Interviewer: The target is a ChbG/HpnK family deacetylase from Acinetobacter, possibly just one domain of it: MAKVCYCADDFAMNAEISDAIIQLIEQGALQATSCMTQSDLWETAAAKLKPFSDRVDIGLHLNLTHTFASGNLVFPLPMLIVRAWSASLNRELITQCIEEQWDLFVSVLGKQPDFIDGHQHIHQFPFIRDILLQLLKEKKFTGWIRNLQQPINPPPYRFKTRMLSALGSNSLASVHDKFHRTLILSGFCLLKIAKISL

The starting design is an 87-residue minibinder: SSPEERLEYLRAFFKEIEEEMKDDFSDSELDELKAQQDRAIEAAKAVLENPGSDDEDKKKKFKKAKKDLAQAFSDYLKLIEKFKAKN

The two are predicted to dock like this:
């Protein structure tokens, strides 16, 4: 039978998203979540997530495009795309940024990420992808990488990953509405329709 | 990675974005977005075919290809914002 991996992005971006993700994990609706470790909320949000470490995969959600109060490195997405494809990004600067996000993950959760992905899919960009893969090799990373051809390790979810995103939401009701819509369209509605015959 | 691999990553990038937003947009709006994706793919091909070079003609083509790619992505993102504003 095919199984779907429901992954919620942007854990720790704000309290509303983080609390909604915890509720979905408690309900058994998610198999994975990925975390933005540059958030001022990271330590507080991670403390709520850590008890679920053996029930869900907890990943690092790499960020180069969203501004946090920390004064993190940020690129407008069109500029990042052009510079990644034209190989005109500063390799040392990008490497340092990724390492800092990695270190924030490990220092707070006490373990390596179970998987890696990227905010707005930046981990798939050619130049950035190459830096990430080299770093993960050096870290002896044993997890998986979401939606990347030829990863270091094969993903545990072979069939399908559905991403739940509440980007731009700043209320709990708005976050729940976006997550619920995604779950319905991804299969919960279809499972409800088929519940009787199977 | 090879030029073919880079283009496949870009196609995968667009596919992932489309999957995240397809419930928000009509089929007509998704078709317009696909046209811009195709434009960006062609510009990216030009960037990859004209890498940094010792040749003045190739330097001009590389610079133009970068400008075309940036414009294609800017237009794509503007179109997404336009369609979001209607919803």
């Amino acid at each position: 039978m095919a199984k779907v991996c429901y992954c919620a992005d942007d854990f720790a971006m704000n309290a509303e998203i983080s609390d909604a993700i915890i509720q979905l994990i408690e309900q058994g609706a998610l198999q994975a979540t990925s975390c933005m470790t540059q958030s001022d909320l990271w330590e507080t949000a991670a403390a709520k997530l850590k008890p679920f470490s053996d029930r869900v995969d907890i990943g690092l959600h790499l960020n180069l495009t969203h501004t946090f109060a920390s004064g993190n490195l940020v690129f407008p997405l069109p500029m990042l795309i052009v510079r990644a494809w034209s190989a005109s990004l500063n390799r040392e600067l990008i490497t340092q940024c990724i390492e800092e996000q990695w270190d924030l993950f490990v220092s707070v959760l006490g373990k390596q990420p179970d998987f890696i992905d990227g905010h707005q899919h930046i981990h798939q960009f050619p130049f950035i992808r190459d830096i990430l893969l080299q770093l993960l090799k050096e870290k002896k990373f044993t997890g998986w990488i979401r939606n990347l051809q030829q990863p270091i390790n094969p993903p545990p979810y072979r069939f399908k990953t559905r991403m739940l995103s509440a980007l731009g939401s700043n209320s709990l009701a708005s976050v729940h509405d976006k997550f619920h819509r995604t779950l319905i369209l991804s299969g919960f509605c279809l499972l409800k329709i088929a519940k009787i015959s199977l | 990675s090879s030029p073919e691999e880079r283009l496949e990553y870009l196609r995968a990038f667009f596919k992932e974005i489309e999957e995240e937003m397809k419930d928000d947009f009509s089929d007509s709006e998704l078709d317009e977005l696909k046209a811009q994706q195709d434009r960006a793919i062609e510009a990216a091909k030009a960037v990859l075919e004209n890498p940094g070079s010792d040749d003045e003609d190739k330097k001009k083509k590389f610079k133009k290809a970068k400008k075309d790619l940036a414009q294609a992505f800017s237009d794509y993102l503007k179109l997404i914002e336009k369609f979001k504003a209607k919803n």

How does it sit on the target?

Designer: It has three helices, and the prediction cannot place it on the target with any confidence. Every structure and outcome here is computed, and none of these binders has been made or measured.

Interviewer: Trial 1 is F73Q, in the binder's third helix. What does it do?

Designer: Without a reliable placement, F73 has no known partners. The substitution is predicted to be harmful. The glutamine version has no settled position either, so contacts cannot explain the difference.

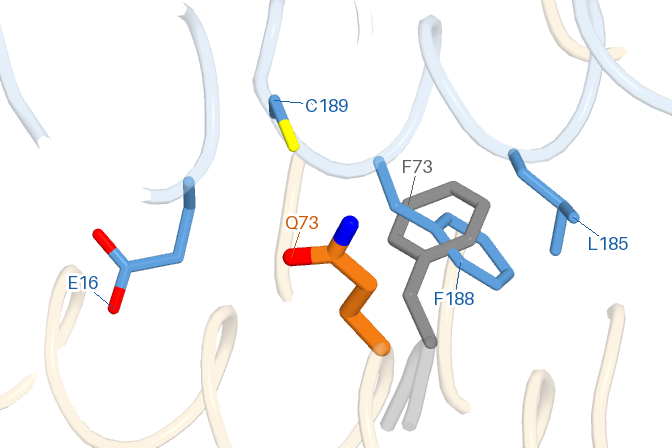
F73Q near target E16, L185, F188 and C189, with the old binder laid onto the new pose, the old side chain in gray, the new one in orange and target residues in blue. The close-ups each come from a single predicted structure, whose polar contacts are dashed; the text follows the consensus of the predictions, so the two can differ.

Interviewer: Trial 2 is Y9W, in the first helix, where the tyrosine likewise has no assignable contacts.

Designer: The modelled interaction gets much stronger, and this becomes the best design so far. The binder now has a defined position, with W9 against target W85, F125 and P126. Tryptophan's broad double ring probably covers this aromatic and proline surface well enough to anchor it.

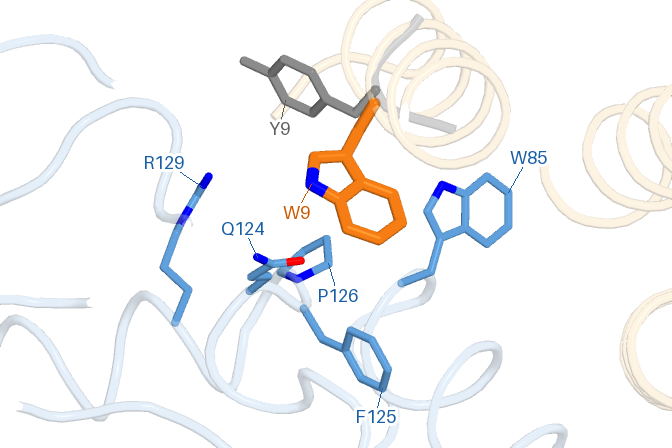
Y9W with target W85, Q124, F125, P126 and R129, the old binder laid onto the new pose.

Interviewer: What about R6G+L7N+F73H in trial 3?

Designer: Binder R6 lies against target W85 and makes a backbone hydrogen bond with it, L7 grazes the same residue, and F73 rests on target P78, I81 and V82. The combination is predicted to be severely damaging. The binder's placement becomes uncertain again. Lost nonpolar contact and glycine's tendency to loosen a helix could both contribute, but no single substitution can be blamed.

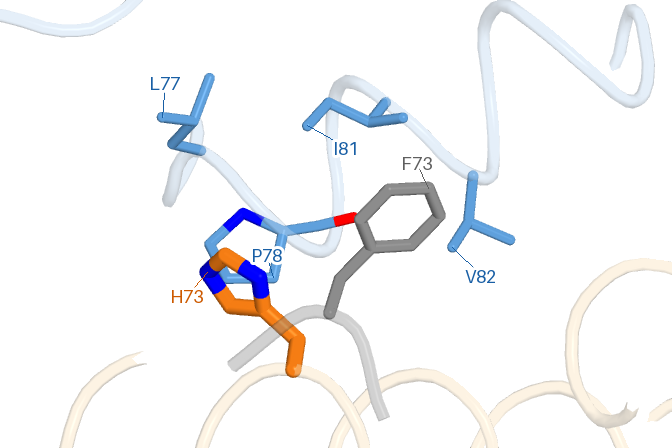
F73H with target L77, P78, I81 and V82, the variant laid onto the earlier design's pose.

Interviewer: Trial 4 is F73Y alone, adding a hydroxyl to the ring that sits on target P78, I81 and V82.

Designer: This variant is predicted to bind more weakly. The binder shifts, and Y73 meets target L77, P78 and I81 but leaves V82. Elsewhere, binder W9 gains packing and a hydrogen bond to the backbone of target Q124, and binder E16 reaches target L148, without making up the loss. A polar group may be unwelcome on this greasy patch, which would also fit the glutamine result.

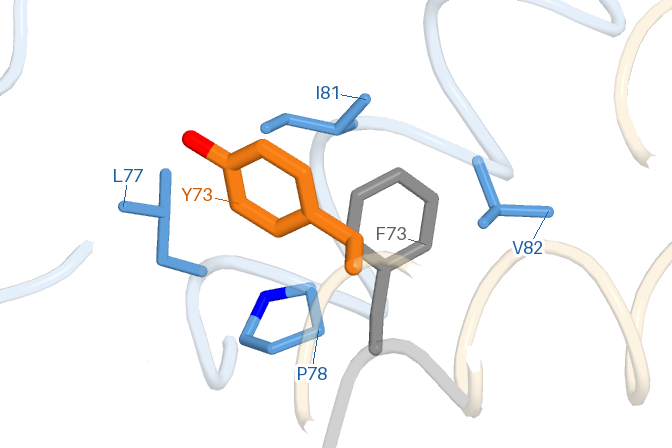
F73Y with target L77, P78, I81 and V82.

Interviewer: In trial 5, K66R replaces a third-helix lysine that only brushes target V82, S86 and S88.

Designer: It is predicted to be harmless, with no real gain, so lysine stays. In a shifted pose, R66 lies against V82 and hydrogen-bonds to S88, while binder L10 picks up target W85. But the arginine also approaches target R83, and repulsion between the positive charges may cancel the benefit.

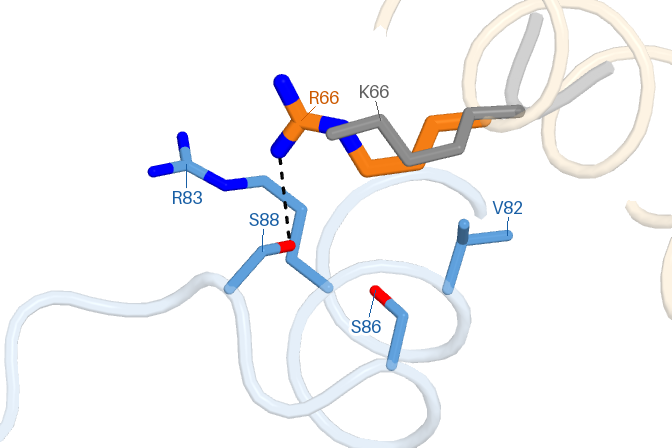
K66R with target V82, R83, S86 and S88.

Interviewer: How does L77Q fare in trial 6?

Designer: The binder's L77, in the third helix, touches the target's own L77 and P78. With glutamine, the modelled interaction gets weaker. The same partners remain, and the repositioned binder gains a hydrogen bond from its E20 to target H121. The likely cost is pressing a polar amide against hydrocarbon that cannot replace its hydrogen bonds to water.

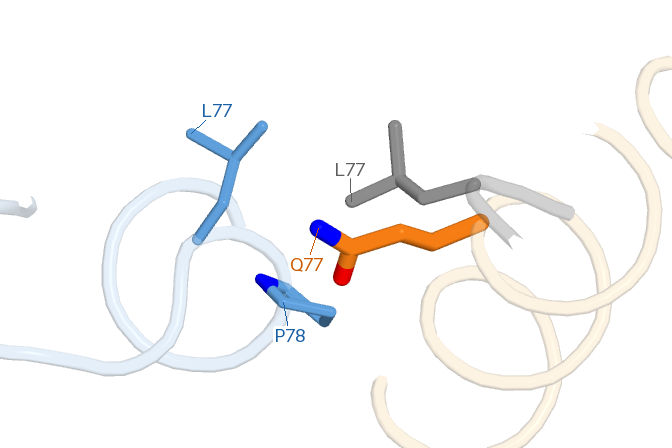
Binder L77Q with target L77 and P78.

Interviewer: Trial 7, E16D, shortens a first-helix side chain that has no consistent contact with the target.

Designer: Predicted binding is about the same, and glutamate is kept. The pose moves, but aspartate finds no lasting partner either.

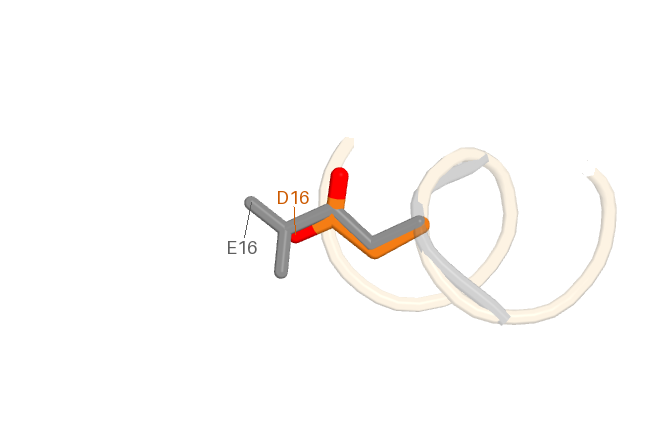
E16D, the old binder laid onto the new pose, with no target residue near enough to draw.

Interviewer: Trial 8 is A70I, in the third helix. What does the alanine touch?

Designer: It only just reaches target P78, M79 and V82. The substitution is predicted to be advantageous, giving a new best design so far. I70 nestles against M79 and V82, and as the binder adjusts, its L10 meets target W85. The larger branched side chain probably fills nonpolar space that alanine leaves open.

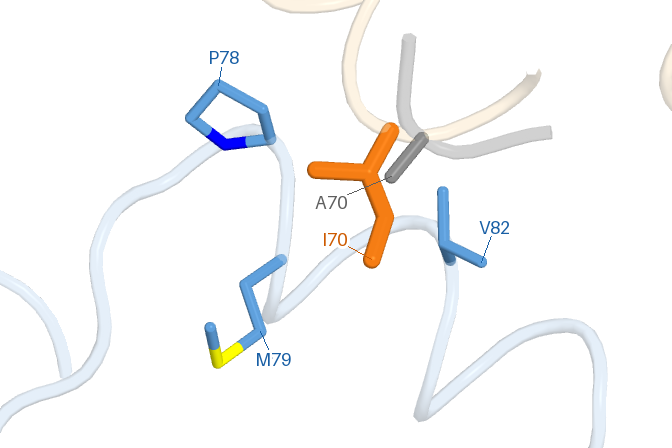
A70I with target P78, M79 and V82.

Interviewer: And trial 9, K84R, near the end of that helix?

Designer: Binder K84 has no regular partner on the target. Arginine is predicted to be tolerated but brings no advantage, so it is dropped. It keeps the charge and, despite a shift in pose, forms no persistent contact.

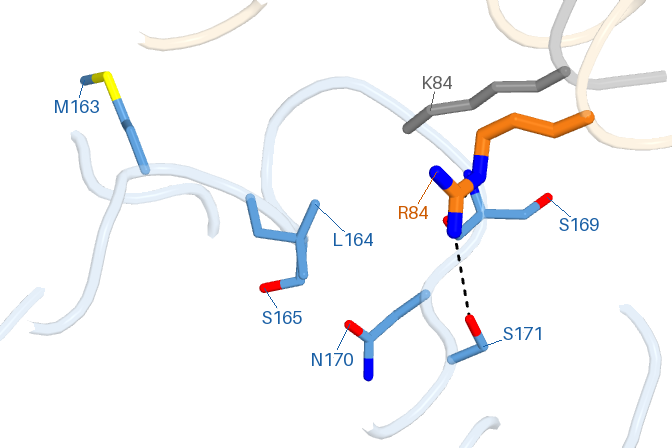
K84R with target M163, L164, S165, S169, N170 and S171.

Interviewer: Trial 10 combines E16Y+E20A+A44M.

Designer: In the first helix, E16 now skims target Q124 and E20 has no stable contact. A44, in the second helix, sits against target W85. This design is predicted to bind far more weakly and can no longer be placed reliably. Methionine may crowd W85 where alanine fits, but none of these substitutions is tried alone, so that is only a guess.

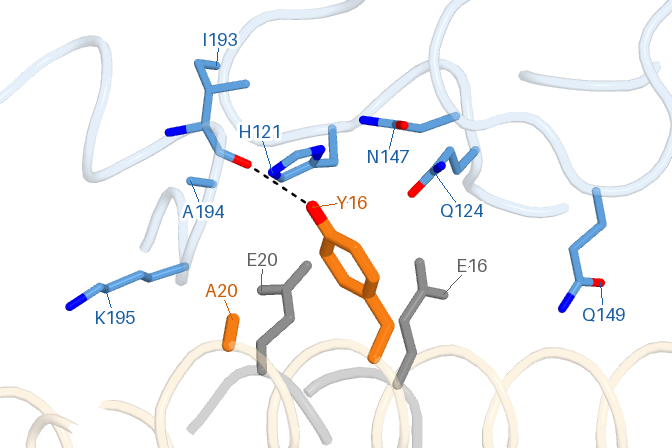
E16Y+E20A with target H121, Q124, N147, Q149, I193, A194 and K195.

Interviewer: Trial 11 is W9Y, putting tyrosine back where tryptophan touches target W85, F125 and P126.

Designer: The reversal is predicted to be harmful. The binder moves, and Y9 holds on to P126 alone. Together with trial 2, this suggests that the smaller ring cannot span the patch.

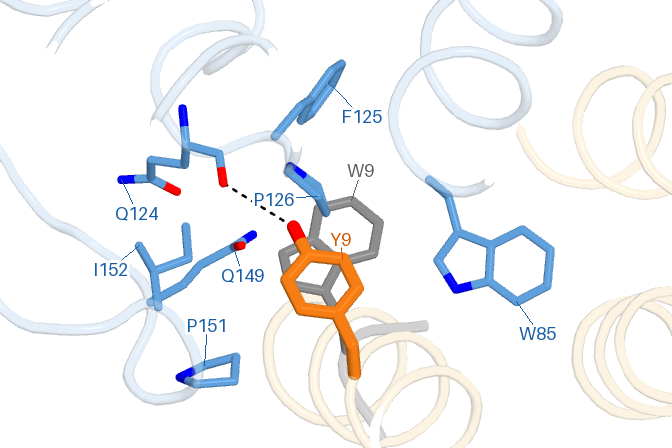
W9Y with target W85, Q124, F125, P126, Q149, P151 and I152.

Interviewer: What happens with D24W in trial 12?

Designer: Binder D24, in the first helix, makes no sustained contact. The modelled interaction is essentially unchanged, and aspartate stays. W24 does reach target R158 in an altered pose, but a contact so far from the main patch apparently adds little.

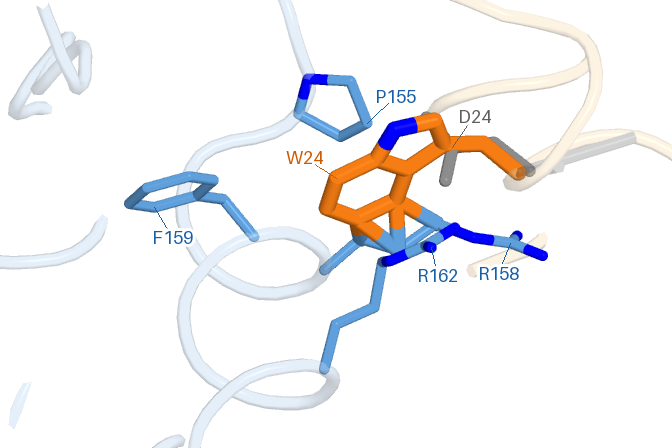
D24W with target P155, R158, F159 and R162, the old binder laid onto the new pose.

Interviewer: Trial 13 is I70P, replacing the isoleucine that lies on target M79 and V82.

Designer: The modelled interaction gets much weaker. The pose changes, and proline keeps V82 but loses M79. Proline also lacks the backbone NH that a helix needs for hydrogen bonding, so it may distort the third helix as well as filling less space.

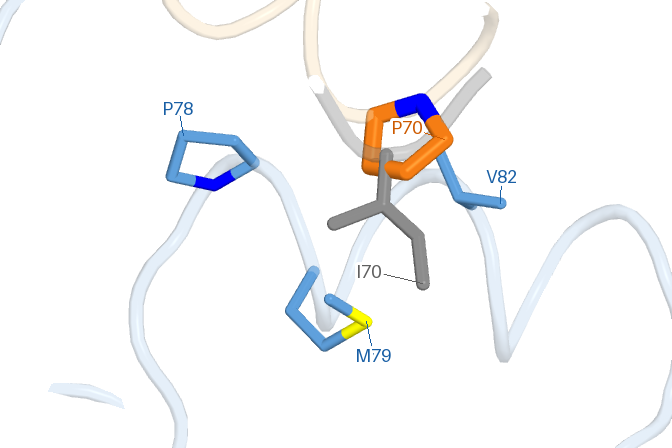
I70P with target P78, M79 and V82.

Interviewer: Trial 14 tries L77F, at the binder leucine that faces target L77 and P78.

Designer: That is predicted to be helpful, and it becomes the best design so far. With some repositioning, F77 keeps both partners and extends to target I81. Set beside glutamine, it suggests that this spot rewards a large nonpolar side chain.

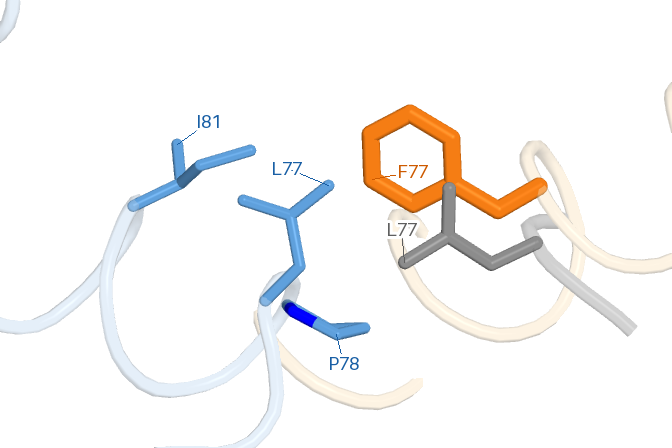
Binder L77F with target L77, P78 and I81.

Interviewer: Trial 15 is I17Y, at a first-helix position with no dependable target contact.

Designer: The prediction hardly changes, so isoleucine remains. Y17 just grazes target H121, probably too lightly to matter.

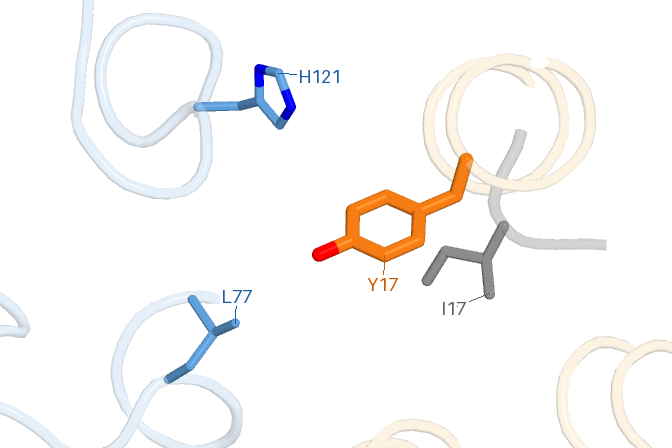
I17Y with target L77 and H121.

Interviewer: Trial 16 brings L10I+A12N+E16R, all in the first helix.

Designer: Binder L10 rests on target W85, A12 has no regular partner, and E16 lightly touches target Q124. The variant is predicted to bind more tightly, and all three substitutions are carried forward. I10, N12 and R16 show much the same contacts as before, while binder W9 gains target I81. A subtly better seating of the helix is possible, but the contacts do not show which substitution is responsible.

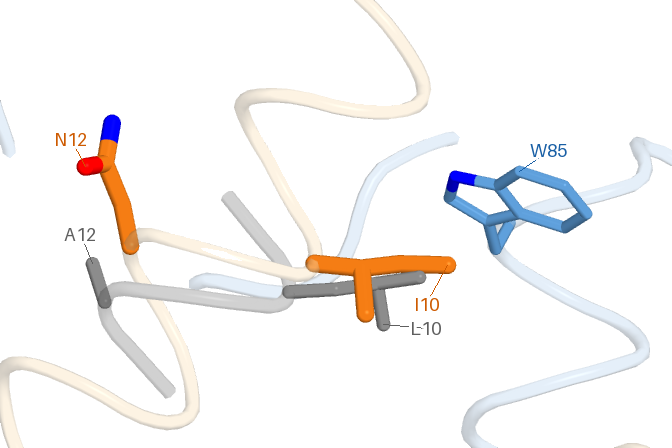
L10I+A12N with target W85.

Interviewer: Trial 17 is K34H, in the second helix, where the lysine does not steadily engage the target.

Designer: It is predicted to be neutral and is not kept. Histidine finds no partner either.

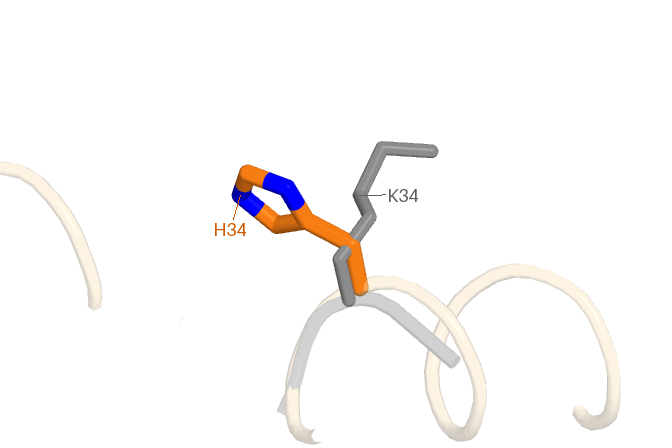
K34H, with no target residue close enough to show.

Interviewer: Which design is best overall?

Designer: The one from trial 16, carrying Y9W+L10I+A12N+E16R+A70I+L77F: SSPEERLEWIRNFFKRIEEEMKDDFSDSELDELKAQQDRAIEAAKAVLENPGSDDEDKKKKFKKAKKDLIQAFSDYFKLIEKFKAKN

It is predicted to bind far more tightly than the starting design, with a confidently placed interface.

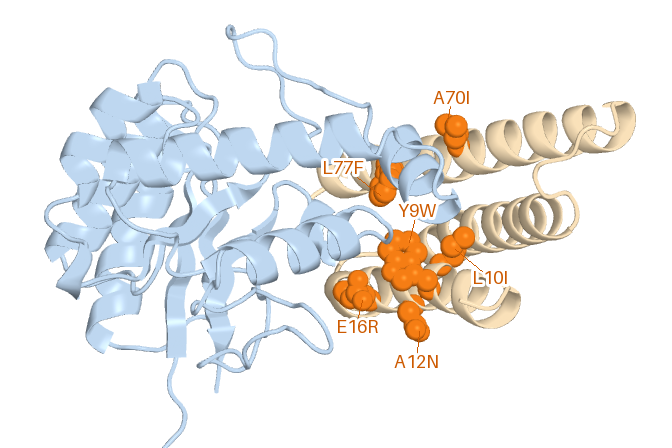
The whole final complex, with the target in pale blue, the binder in pale orange and side chains that differ from the start as orange spheres.

Interviewer: So what does this target want from a binder?

Designer: The predictions favor nonpolar coverage of the target's helical stretch from L77 to W85, plus the nearby loop residues F125 and P126. Binder position 9 does best with tryptophan, which ends up against target I81, F125 and P126. Target W85 is surrounded by binder R6, I10, A44, V47, L48 and L69, with R6 also hydrogen-bonding to its backbone. Binder F13 adds cover on target I81.

Along the binder's third helix, they favor isoleucine at 70 and phenylalanine at 73 and 77, which together cover target L77, P78, M79, I81 and V82. Binder S74 also meets target P78, and K66 hydrogen-bonds to target S88.

They argue against a polar group at binder 73 or 77, proline at 70 and the smaller tyrosine ring at 9. Single substitutions away from this patch bring little predicted benefit, even when they add a contact.